Fitting an antibody to an ATP synthase delta/epsilon domain

This site poses a problem of mixed chemistry. Its strands expose hydrophobic side chains next to lysines, and its loops carry both charged groups and open backbone. A binder has to cover greasy surface without stranding polar groups away from water. The target is the ATP synthase F1 complex delta/epsilon subunit N-terminal domain-containing protein from the Microgenomates group, and the binder is an antibody Fv.

Target sequence: MDPQTDTQFLQVKILSPKEVIFEGPVFAVSSKNTSGDFDILPQHANFITLLQGVPITVKKPKNETATFNFPLAIIYASNNKVTIFTEIQLDFGPN

Starting Fv: VH: EVQLVESGGGLVQPGGSLRLSCAASGFTIDDSEMHWVRQAPGKGLEWVASILPGFSLTYYADSVKGRFTISADTSKNTAYLQMNSLRAEDTAVYYCARQDFDPDSDSTRYYWGQGTLVTVSS VL: DIQMTQSPSSLSASVGDRVTITCRASQSSSSSVAWYQQKPGKAPKLLIYSTSNLESGVPSRFSGSRSGTDFTLTISSLQPEDFATYYCQQQGRGLLTPWTFGQGTKVEIK

A model of the two together, with the target as the first chain:
């Protein structure tokens, strides 16, 4: 197994409750949270963050990018895999 | 080892209030969904409420909306269920449960506490 | 919301029997199912997650499978400790989705 080839990609999955919106290898996932702009790159440490009303950009092979916009999303990143949950239902307790 | 320990159950009159606790160990609740599930005597399992403690995001079953509040204190690694305006039909064993998504294996695991009994009776 | 219709509601079987329990999802968009064993006075114990994956420490006589919207738990050779109530749980793709359980199947000694 070529370590450089295997660690050059993130495997990204963008999910809603009903469907897979995007799935595939990318070089980077970029967005912004309350701490500022961030990039998720291969071999990134574990990372979980909430995104509210900001674009999510993936840098795909062959210098292609895709941009996704969701009112609310949560990103789970671990071991070169990035799972992005969208269309999150919310309720509040009494009030 | 993942452990969930519920407490705070007991006997309460209709219209009363009770607060359940779920003390977690072996993991950090910040990174997991925490759930309350109840089981009335002789009946099946009913989901009650969920929280993502790291983000304070919540969702409730229709049967408890407006009466129950799920919460968490991440510094104590503990989830809570505040139950108000209790009714006889709320009588059940209340379980705390962890839903743990692992992006590496693309899988979800479930862990349960032992339960705490809530009895709502005149 | 997705409904999980579990059948049978009860069954009687002998040690050594092959037992099957079925849950039917109301919609074909259900992604997977978890299976639980529950004994009186105890919390549910996870047996199978993601439809067919055996939880650690669960005997290999338990297996899970899917055909369309039908999910099946199989016990290949029933043992004395397997007399219990079994529940399925729908696993959605999202976060903070409601959990939906089947009604339960009580497995009794014949």
């Amino acid at each position: 197994m070529d370590p450089q080839t295997d660690t050059q990609f993130l495997q990204v999955k963008i999910l809603s409750p009903k469907e897979v919106i995007f799935e595939g290898p990318v070089f980077a996932v970029s967005s912004k949270n309350t701490s500022g702009d961030f990039d998720i790159l291969p071999q990134h440490a574990n990372f979980i963050t909430l995104l509210q009303g900001v674009p999510i950009t993936v840098k795909k092979p062959k210098n292609e990018t895709a941009t996704f916009n969701f009112p609310l999303a949560i990103i789970y990143a671990s071991n070169n895999k990035v799972t992005i949950f969208t269309e999150i239902q919310l309720d509040f307790g009494p009030n | 080892e993942v452990q969930l320990v519920e407490s705070g159950g007991g006997l309460v009159q209709p219209g009363g209030s009770l607060r359940l606790s779920c003390a977690a160990s072996g993991f950090t609740i910040d990174d997991s969904e925490m759930h309350w599930v109840r089981q009335a005597p002789g009946k099946g399992l009913e989901w009650v409420a969920s929280i993502l403690p790291g983000f304070s995001l919540t969702y409730y079953a229709d049967s408890v909306k407006g009466r129950f509040t799920i919460s968490a204190d991440t510094s104590k690694n503990t989830a809570y269920l505040q139950m108000n305006s209790l009714r006889a039909e709320d009588t059940a064993v209340y379980y705390c449960a962890r839903q743990d998504f692992d992006p590496d294996s693309d899988s979800t695991r479930y862990y349960w506490g032992q339960g705490t009994l809530v009895t709502v009776s005149s | 919301d997705i409904q999980m219709t579990q059948s049978p509601s009860s069954l009687s079987a002998s040690v050594g029997d092959r037992v099957t329990i079925t849950c039917r999802a109301s919609q074909s968009s259900s992604s997977s199912v978890a299976w639980y064993q529950q004994k009186p006075g105890k919390a549910p114990k996870l047996l199978i997650y993601s439809t067919s994956n055996l939880e650690s420490g669960v005997p290999s006589r338990f297996s899970g499978s899917r055909s369309g919207t039908d999910f099946t738990l199989t016990i290949s050779s029933l043992q004395p400790e397997d007399f219990a109530t079994y529940y399925c749980q729908q696993q959605g793709r999202g976060l903070l989705t409601p959990w939906t359980f089947g009604q339960g199947t009580k497995v009794e000694i014949k």

Every structure and every effect on binding here is a computed judgment about a predicted interface, with nothing measured. H: and L: mark the binder's heavy and light chains, and unprefixed residues belong to the target. Numbering runs sequentially along each chain, following no antibody scheme. Each design is made from the best so far, the baseline, and compared with it.

Design 1 swaps D to W at position H:104, S to K at L:30 and S to I at L:31. The aspartate hydrogen-bonds to S78 and K81, while neither serine has a steady contact. Together the swaps are predicted to stabilize the complex, and all enter the baseline. H:W104 lies against Q11, V12, K13 and K81 and hydrogen-bonds to T83, while H:P103 gains K13, L15 and F85. The broad indole probably suits the long aliphatic stems of the lysines, though this design does not isolate it.

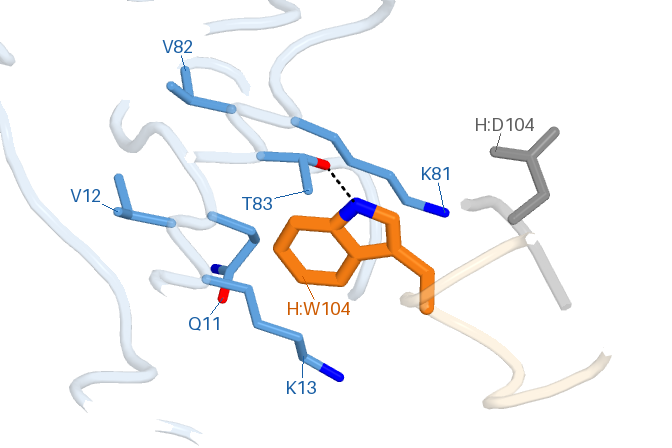
D (gray) to W (orange) at H:104, with target residues including Q11, K13, K81 and T83 in blue. These views use one predicted model apiece and draw its polar contacts as dashes; the description keeps to bonds found in a majority of the models.

Design 2 swaps P to Q at H:103, W to Y at H:104 and G to M at L:94. The proline and tryptophan hold the strand contacts just described, and the glycine grazes F85. This is predicted to destabilize the complex strongly. No reliable pose emerges, so a looser loop, a smaller ring and crowding by methionine all remain possible causes.

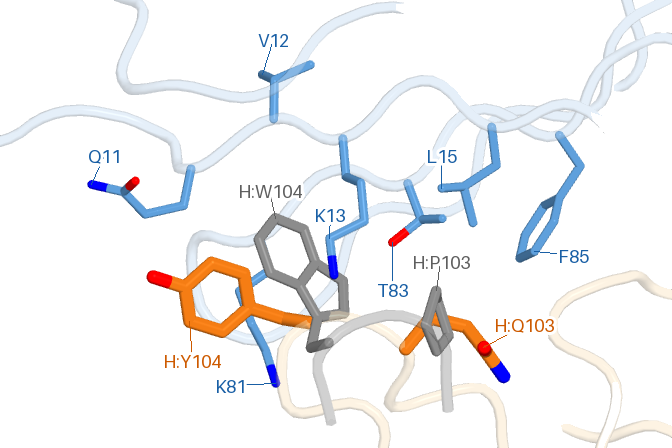
W to Y at H:104 and P to Q at H:103, near K13, L15, K81 and F85.

Design 3 changes L to M at H:52, where leucine brushes I74 and Y76. The prediction is a destabilized complex. Methionine brushes only I74, and perhaps the branched, less flexible leucine fills this space better.

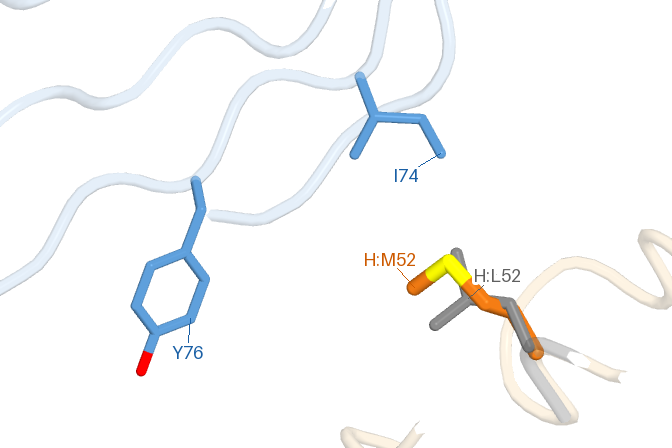
L to M at H:52, beside I74 and Y76.

Design 4 swaps W to D at H:104, removing the ring from K13 and K81, and N to S at L:53, which has no steady contact. The pair is predicted to destabilize the complex. Aspartate turns back to S78 and N79, and H:P103 loses K13, L15 and F85. Since L:53 stays off the target, the missing tryptophan is the likely cause.

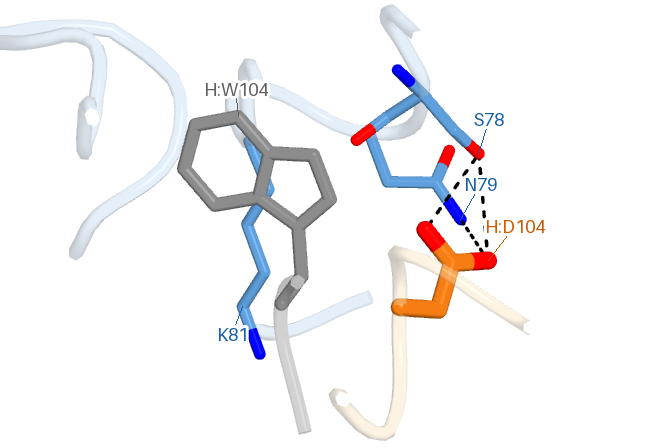
W to D at H:104, with S78, N79 and K81.

Design 5 changes F to Y at H:55, F to Q at H:101 and L to V at L:96. H:F55 covers I48, T49, L50 and I74, H:F101 meets L15 and F85, and L:L96 rests on I88. A large destabilization is predicted, and the binder cannot be placed with confidence. Each swap adds polarity or removes bulk at a hydrophobic contact, so any could contribute.

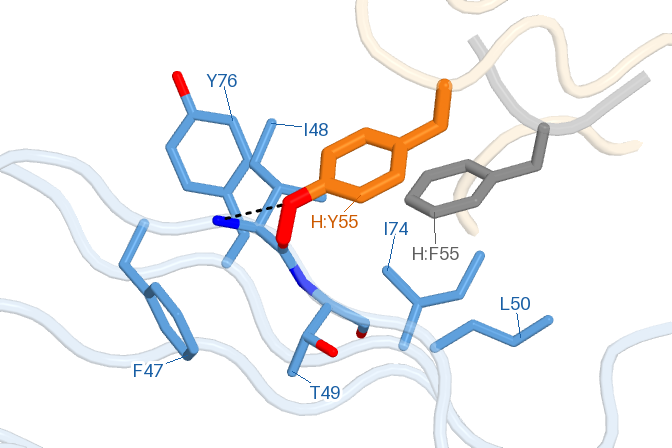
F to Y at H:55, among I48, T49, L50, I74 and Y76.

Design 6 combines W to D at H:104, N to K at L:53 and R to Y at L:93. The tryptophan covers the lysine stems, the asparagine lacks a partner, and the arginine shares a backbone hydrogen bond with P17. These swaps are predicted to destabilize the complex. L:Y93 finds L15 and V20, apparently too little to offset the contacts lost by H:104 and H:P103.

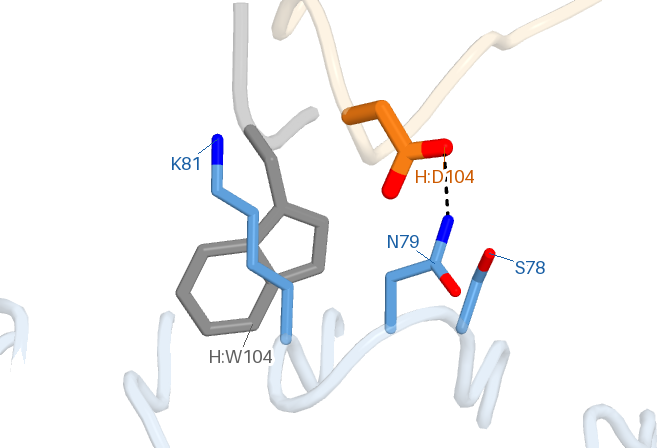
W to D at H:104, near S78, N79 and K81.

Design 7 makes one swap, L to D at L:95, where leucine nestles against I74 and F85. It is predicted to destabilize the complex severely, leaving no dependable pose. The likely penalty is stripping water from a carboxylate between side chains that cannot pair with it.

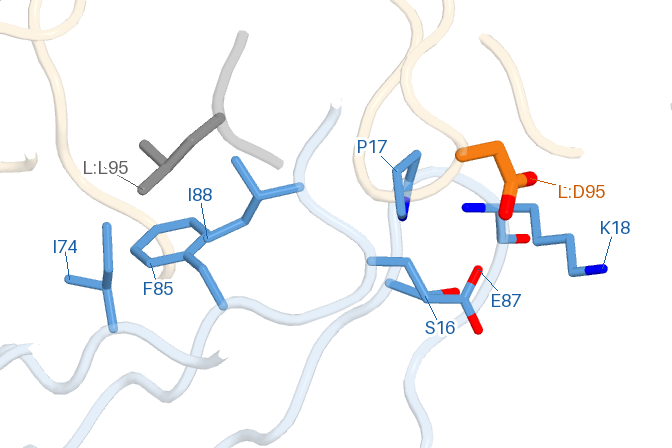
L to D at L:95, overlaid on the baseline pose near I74, F85 and I88.

Design 8 swaps W to D at H:104, K to S at L:30 and R to Y at L:93. The tryptophan lies on K13 and K81, L:K30 skims P17 and K18, and L:R93 holds P17. The predicted effect is to destabilize the complex. The binder shifts, gaining light-chain hydrogen bonds to the backbone of S16, P17 and T86, while H:F55 loses I74 and H:T58 loses its backbone pairing with D91. Gains at one edge seem not to repay losses elsewhere.

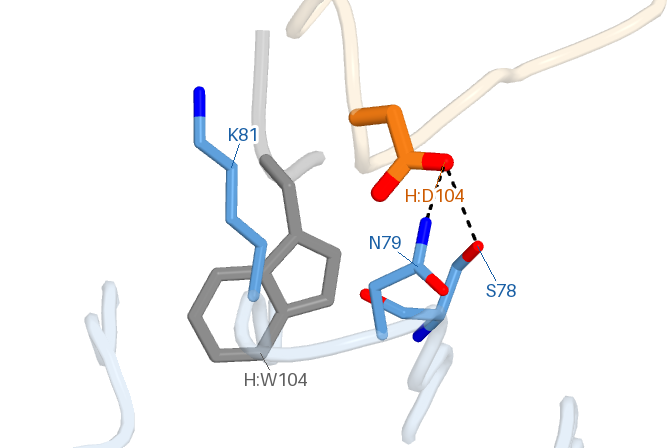
W to D at H:104, shown with S78, N79 and K81.

Design 9 changes R to I at L:93, the arginine lying against P17. Predicted stability is essentially unchanged, and the baseline stays. Isoleucine keeps the backbone bond to P17 and leans on K18 and E19, suggesting that the positive charge is dispensable.

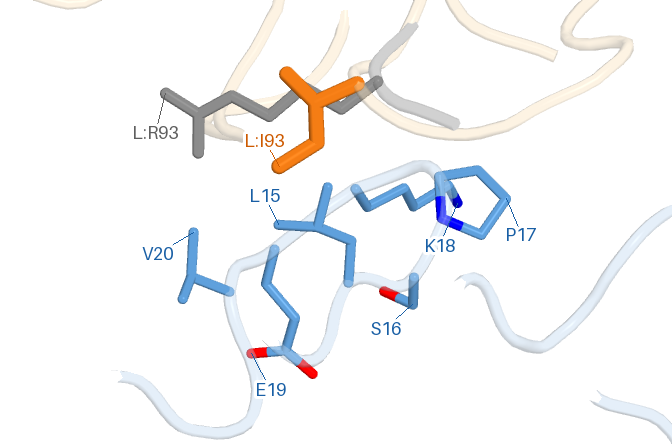
R to I at L:93, beside P17, K18 and E19.

Design 10 swaps T to Y at H:58 and S to G at L:32. The threonine hydrogen-bonds to the backbone of D91, and the serine has no steady contact. This pair is predicted to stabilize the complex and is carried forward. H:Y58 keeps the backbone pairing, lies against D91 and hydrogen-bonds to the backbone of G93. Its longer reach plausibly secures the target's tail, although L:G32 could help indirectly.

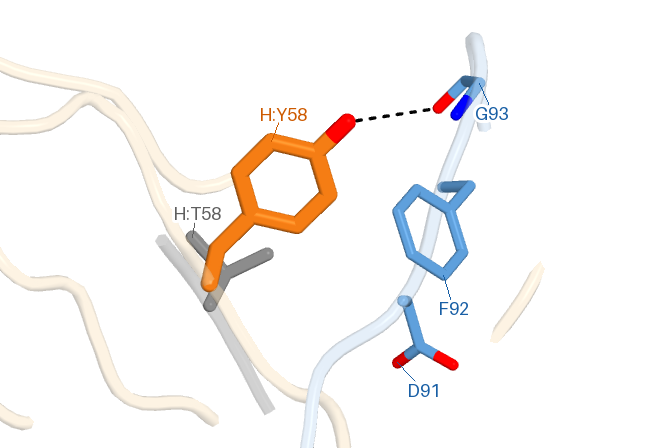
T to Y at H:58, with D91, F92 and G93.

Design 11 changes I to L at H:29, a position off the interface. The complex is predicted to be about as stable as before, and the swap is not kept. Leucine also finds no partner, as might be expected of so conservative a change.

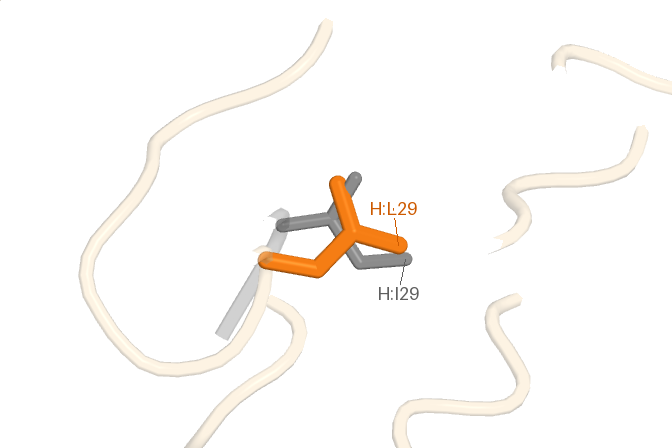
I to L at H:29, with no target residue close enough to draw.

Design 12 swaps Y to F at H:58, which touches D91 and G93, and L to F at L:95, which touches I74, F85 and I88. It is predicted to destabilize the complex greatly. H:F58 touches D91 and F92 but loses the G93 bond, and L:F95 loses I88. The missing hydroxyl, a poorly fitting ring at L:95, or both may be responsible.

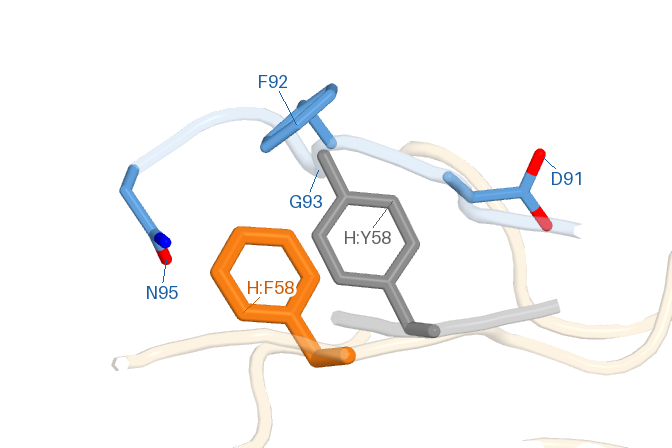
Y to F at H:58, near D91, F92, G93 and N95.

Design 13 brings I to L at H:29, D to N at H:31 and P to S at L:98. Of these, only the proline reaches the target in the baseline, grazing Q89. No real change in stability is predicted, so the baseline stands. H:N31 brushes I48 and L:S98 lets go of Q89, apparently an exchange of marginal contacts.

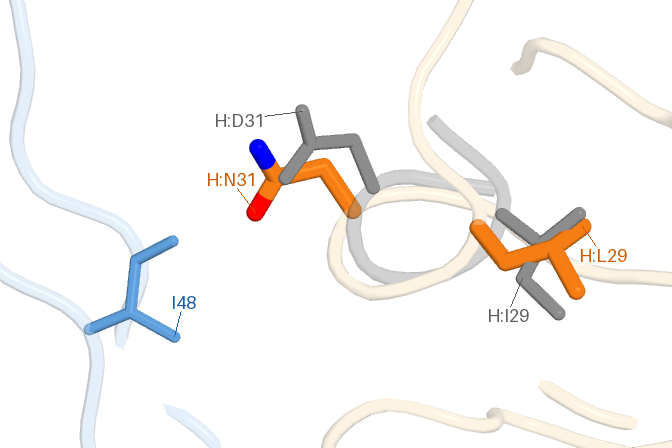
D to N at H:31 and I to L at H:29, with I48.

Design 14 swaps Y to K at H:58, W to K at H:104 and L to N at L:96. The old residues hold the tail at D91, the K13 and K81 stems, and I88, respectively. The set is predicted to destabilize the complex sharply, with no trustworthy pose. Charge repulsion at H:104 is plausible, but three packing side chains disappear at once.

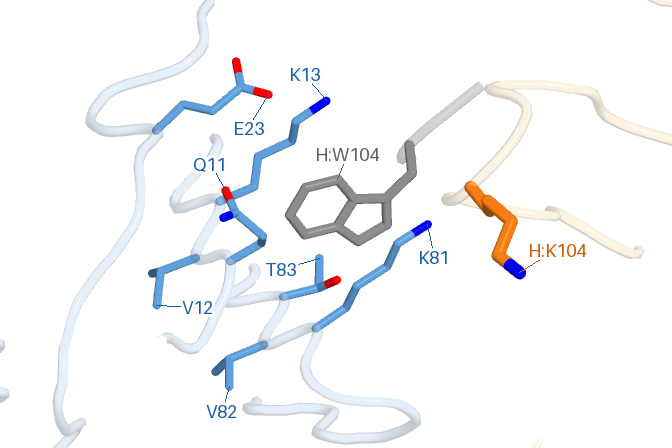
W to K at H:104, overlaid on the baseline pose near K13, E23 and K81.

Design 15 changes L to I at H:57, Y to F at H:58 and W to Y at H:104. The leucine lightly touches L50, I74 and L90, the tyrosine bonds to D91 and G93, and the tryptophan spans K13, K81 and T83. Strong destabilization is predicted, and the pose is uncertain. No swap can be singled out, but chemical resemblance appears insufficient to preserve the fit.

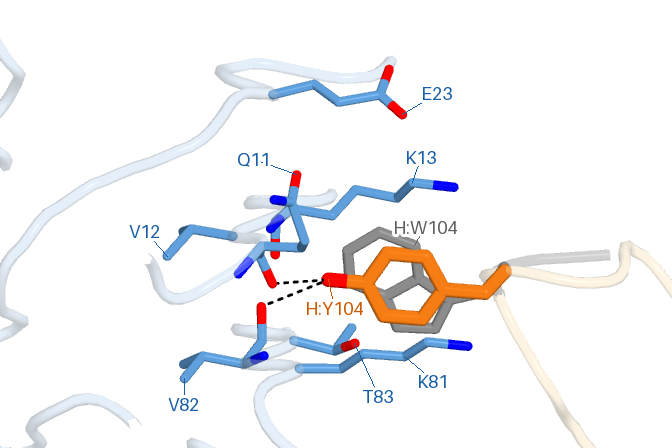
W to Y at H:104, among Q11, K13, K81 and T83.

Design 16 swaps P to L at L:98, at the fringe of Q89. This is predicted to destabilize the complex. Leucine makes no steady contact, L:L95 loses I88 and L:R93 loses L15. Because serine is tolerated here in design 13, added bulk is a likelier cause than loss of the proline ring.

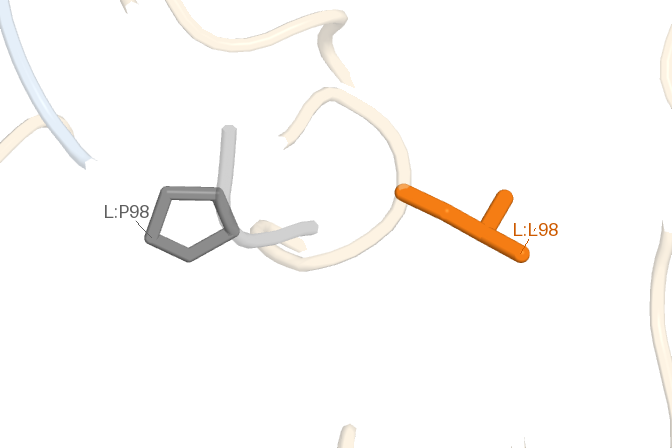
P to L at L:98, with no target residue near enough to show.

Design 17 changes Q to G at L:91, where glutamine has no steady target contact. The swap is predicted to stabilize the complex and joins the baseline. Glycine makes no contact either, but L:I2 and L:Q27 now engage K18 and H:F101 gains L15, while H:F55 loses T49 and L:R93 loses L15. Removing the side chain may let the surrounding loops settle differently.

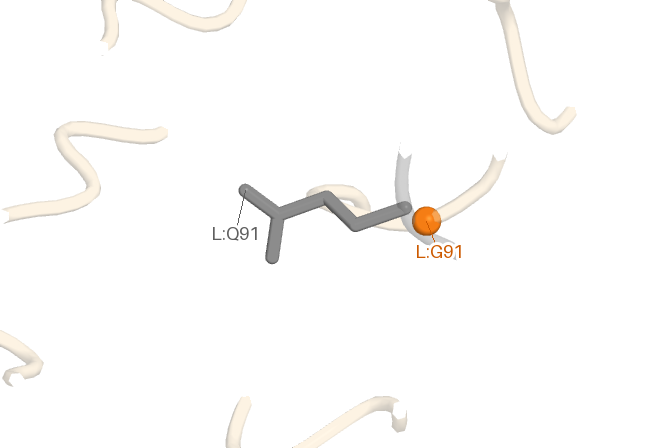
Q to G at L:91, with no target residue within drawing range.

Design 17 is the best overall, and its complex is predicted to be far more stable than the starting one. It carries H:Y58, H:W104, L:K30, L:I31, L:G32 and L:G91.

Final Fv: VH: EVQLVESGGGLVQPGGSLRLSCAASGFTIDDSEMHWVRQAPGKGLEWVASILPGFSLYYYADSVKGRFTISADTSKNTAYLQMNSLRAEDTAVYYCARQDFDPWSDSTRYYWGQGTLVTVSS VL: DIQMTQSPSSLSASVGDRVTITCRASQSSKIGVAWYQQKPGKAPKLLIYSTSNLESGVPSRFSGSRSGTDFTLTISSLQPEDFATYYCQQGGRGLLTPWTFGQGTKVEIK

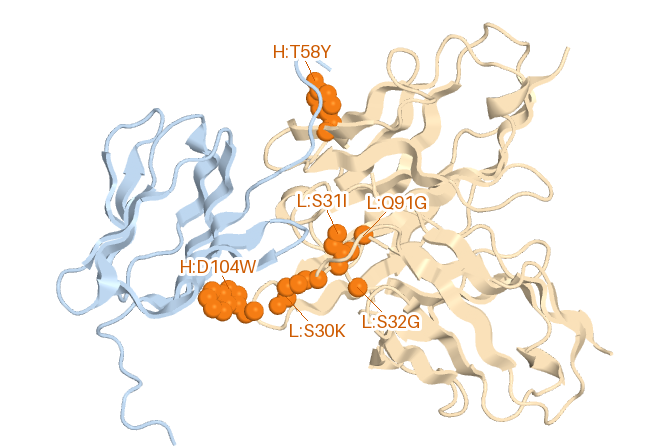
The final complex, with the target pale blue, the binder pale orange and side chains that differ from the start as orange spheres.

The predictions favor a hydrophobic center, with H:F55 on I48, L50 and I74, H:F101 and H:P103 on L15 and F85, and leucines at L:95 and L:96 covering I74, F85 and I88. Of these, only L:95 is tested alone. Around that center they favor aromatics that both pack and hydrogen-bond: tryptophan at H:104 for the lysine stems and T83, and tyrosine at H:58 for D91 and G93. They also prefer leucine to methionine at H:52, and glycine to glutamine at L:91, with the light chain engaging P17 and K18. Either arginine or isoleucine serves at L:93.

The predictions argue against aspartate at L:95 or H:104 and leucine at L:98. They also discourage changing several packing residues together, even when each replacement looks conservative.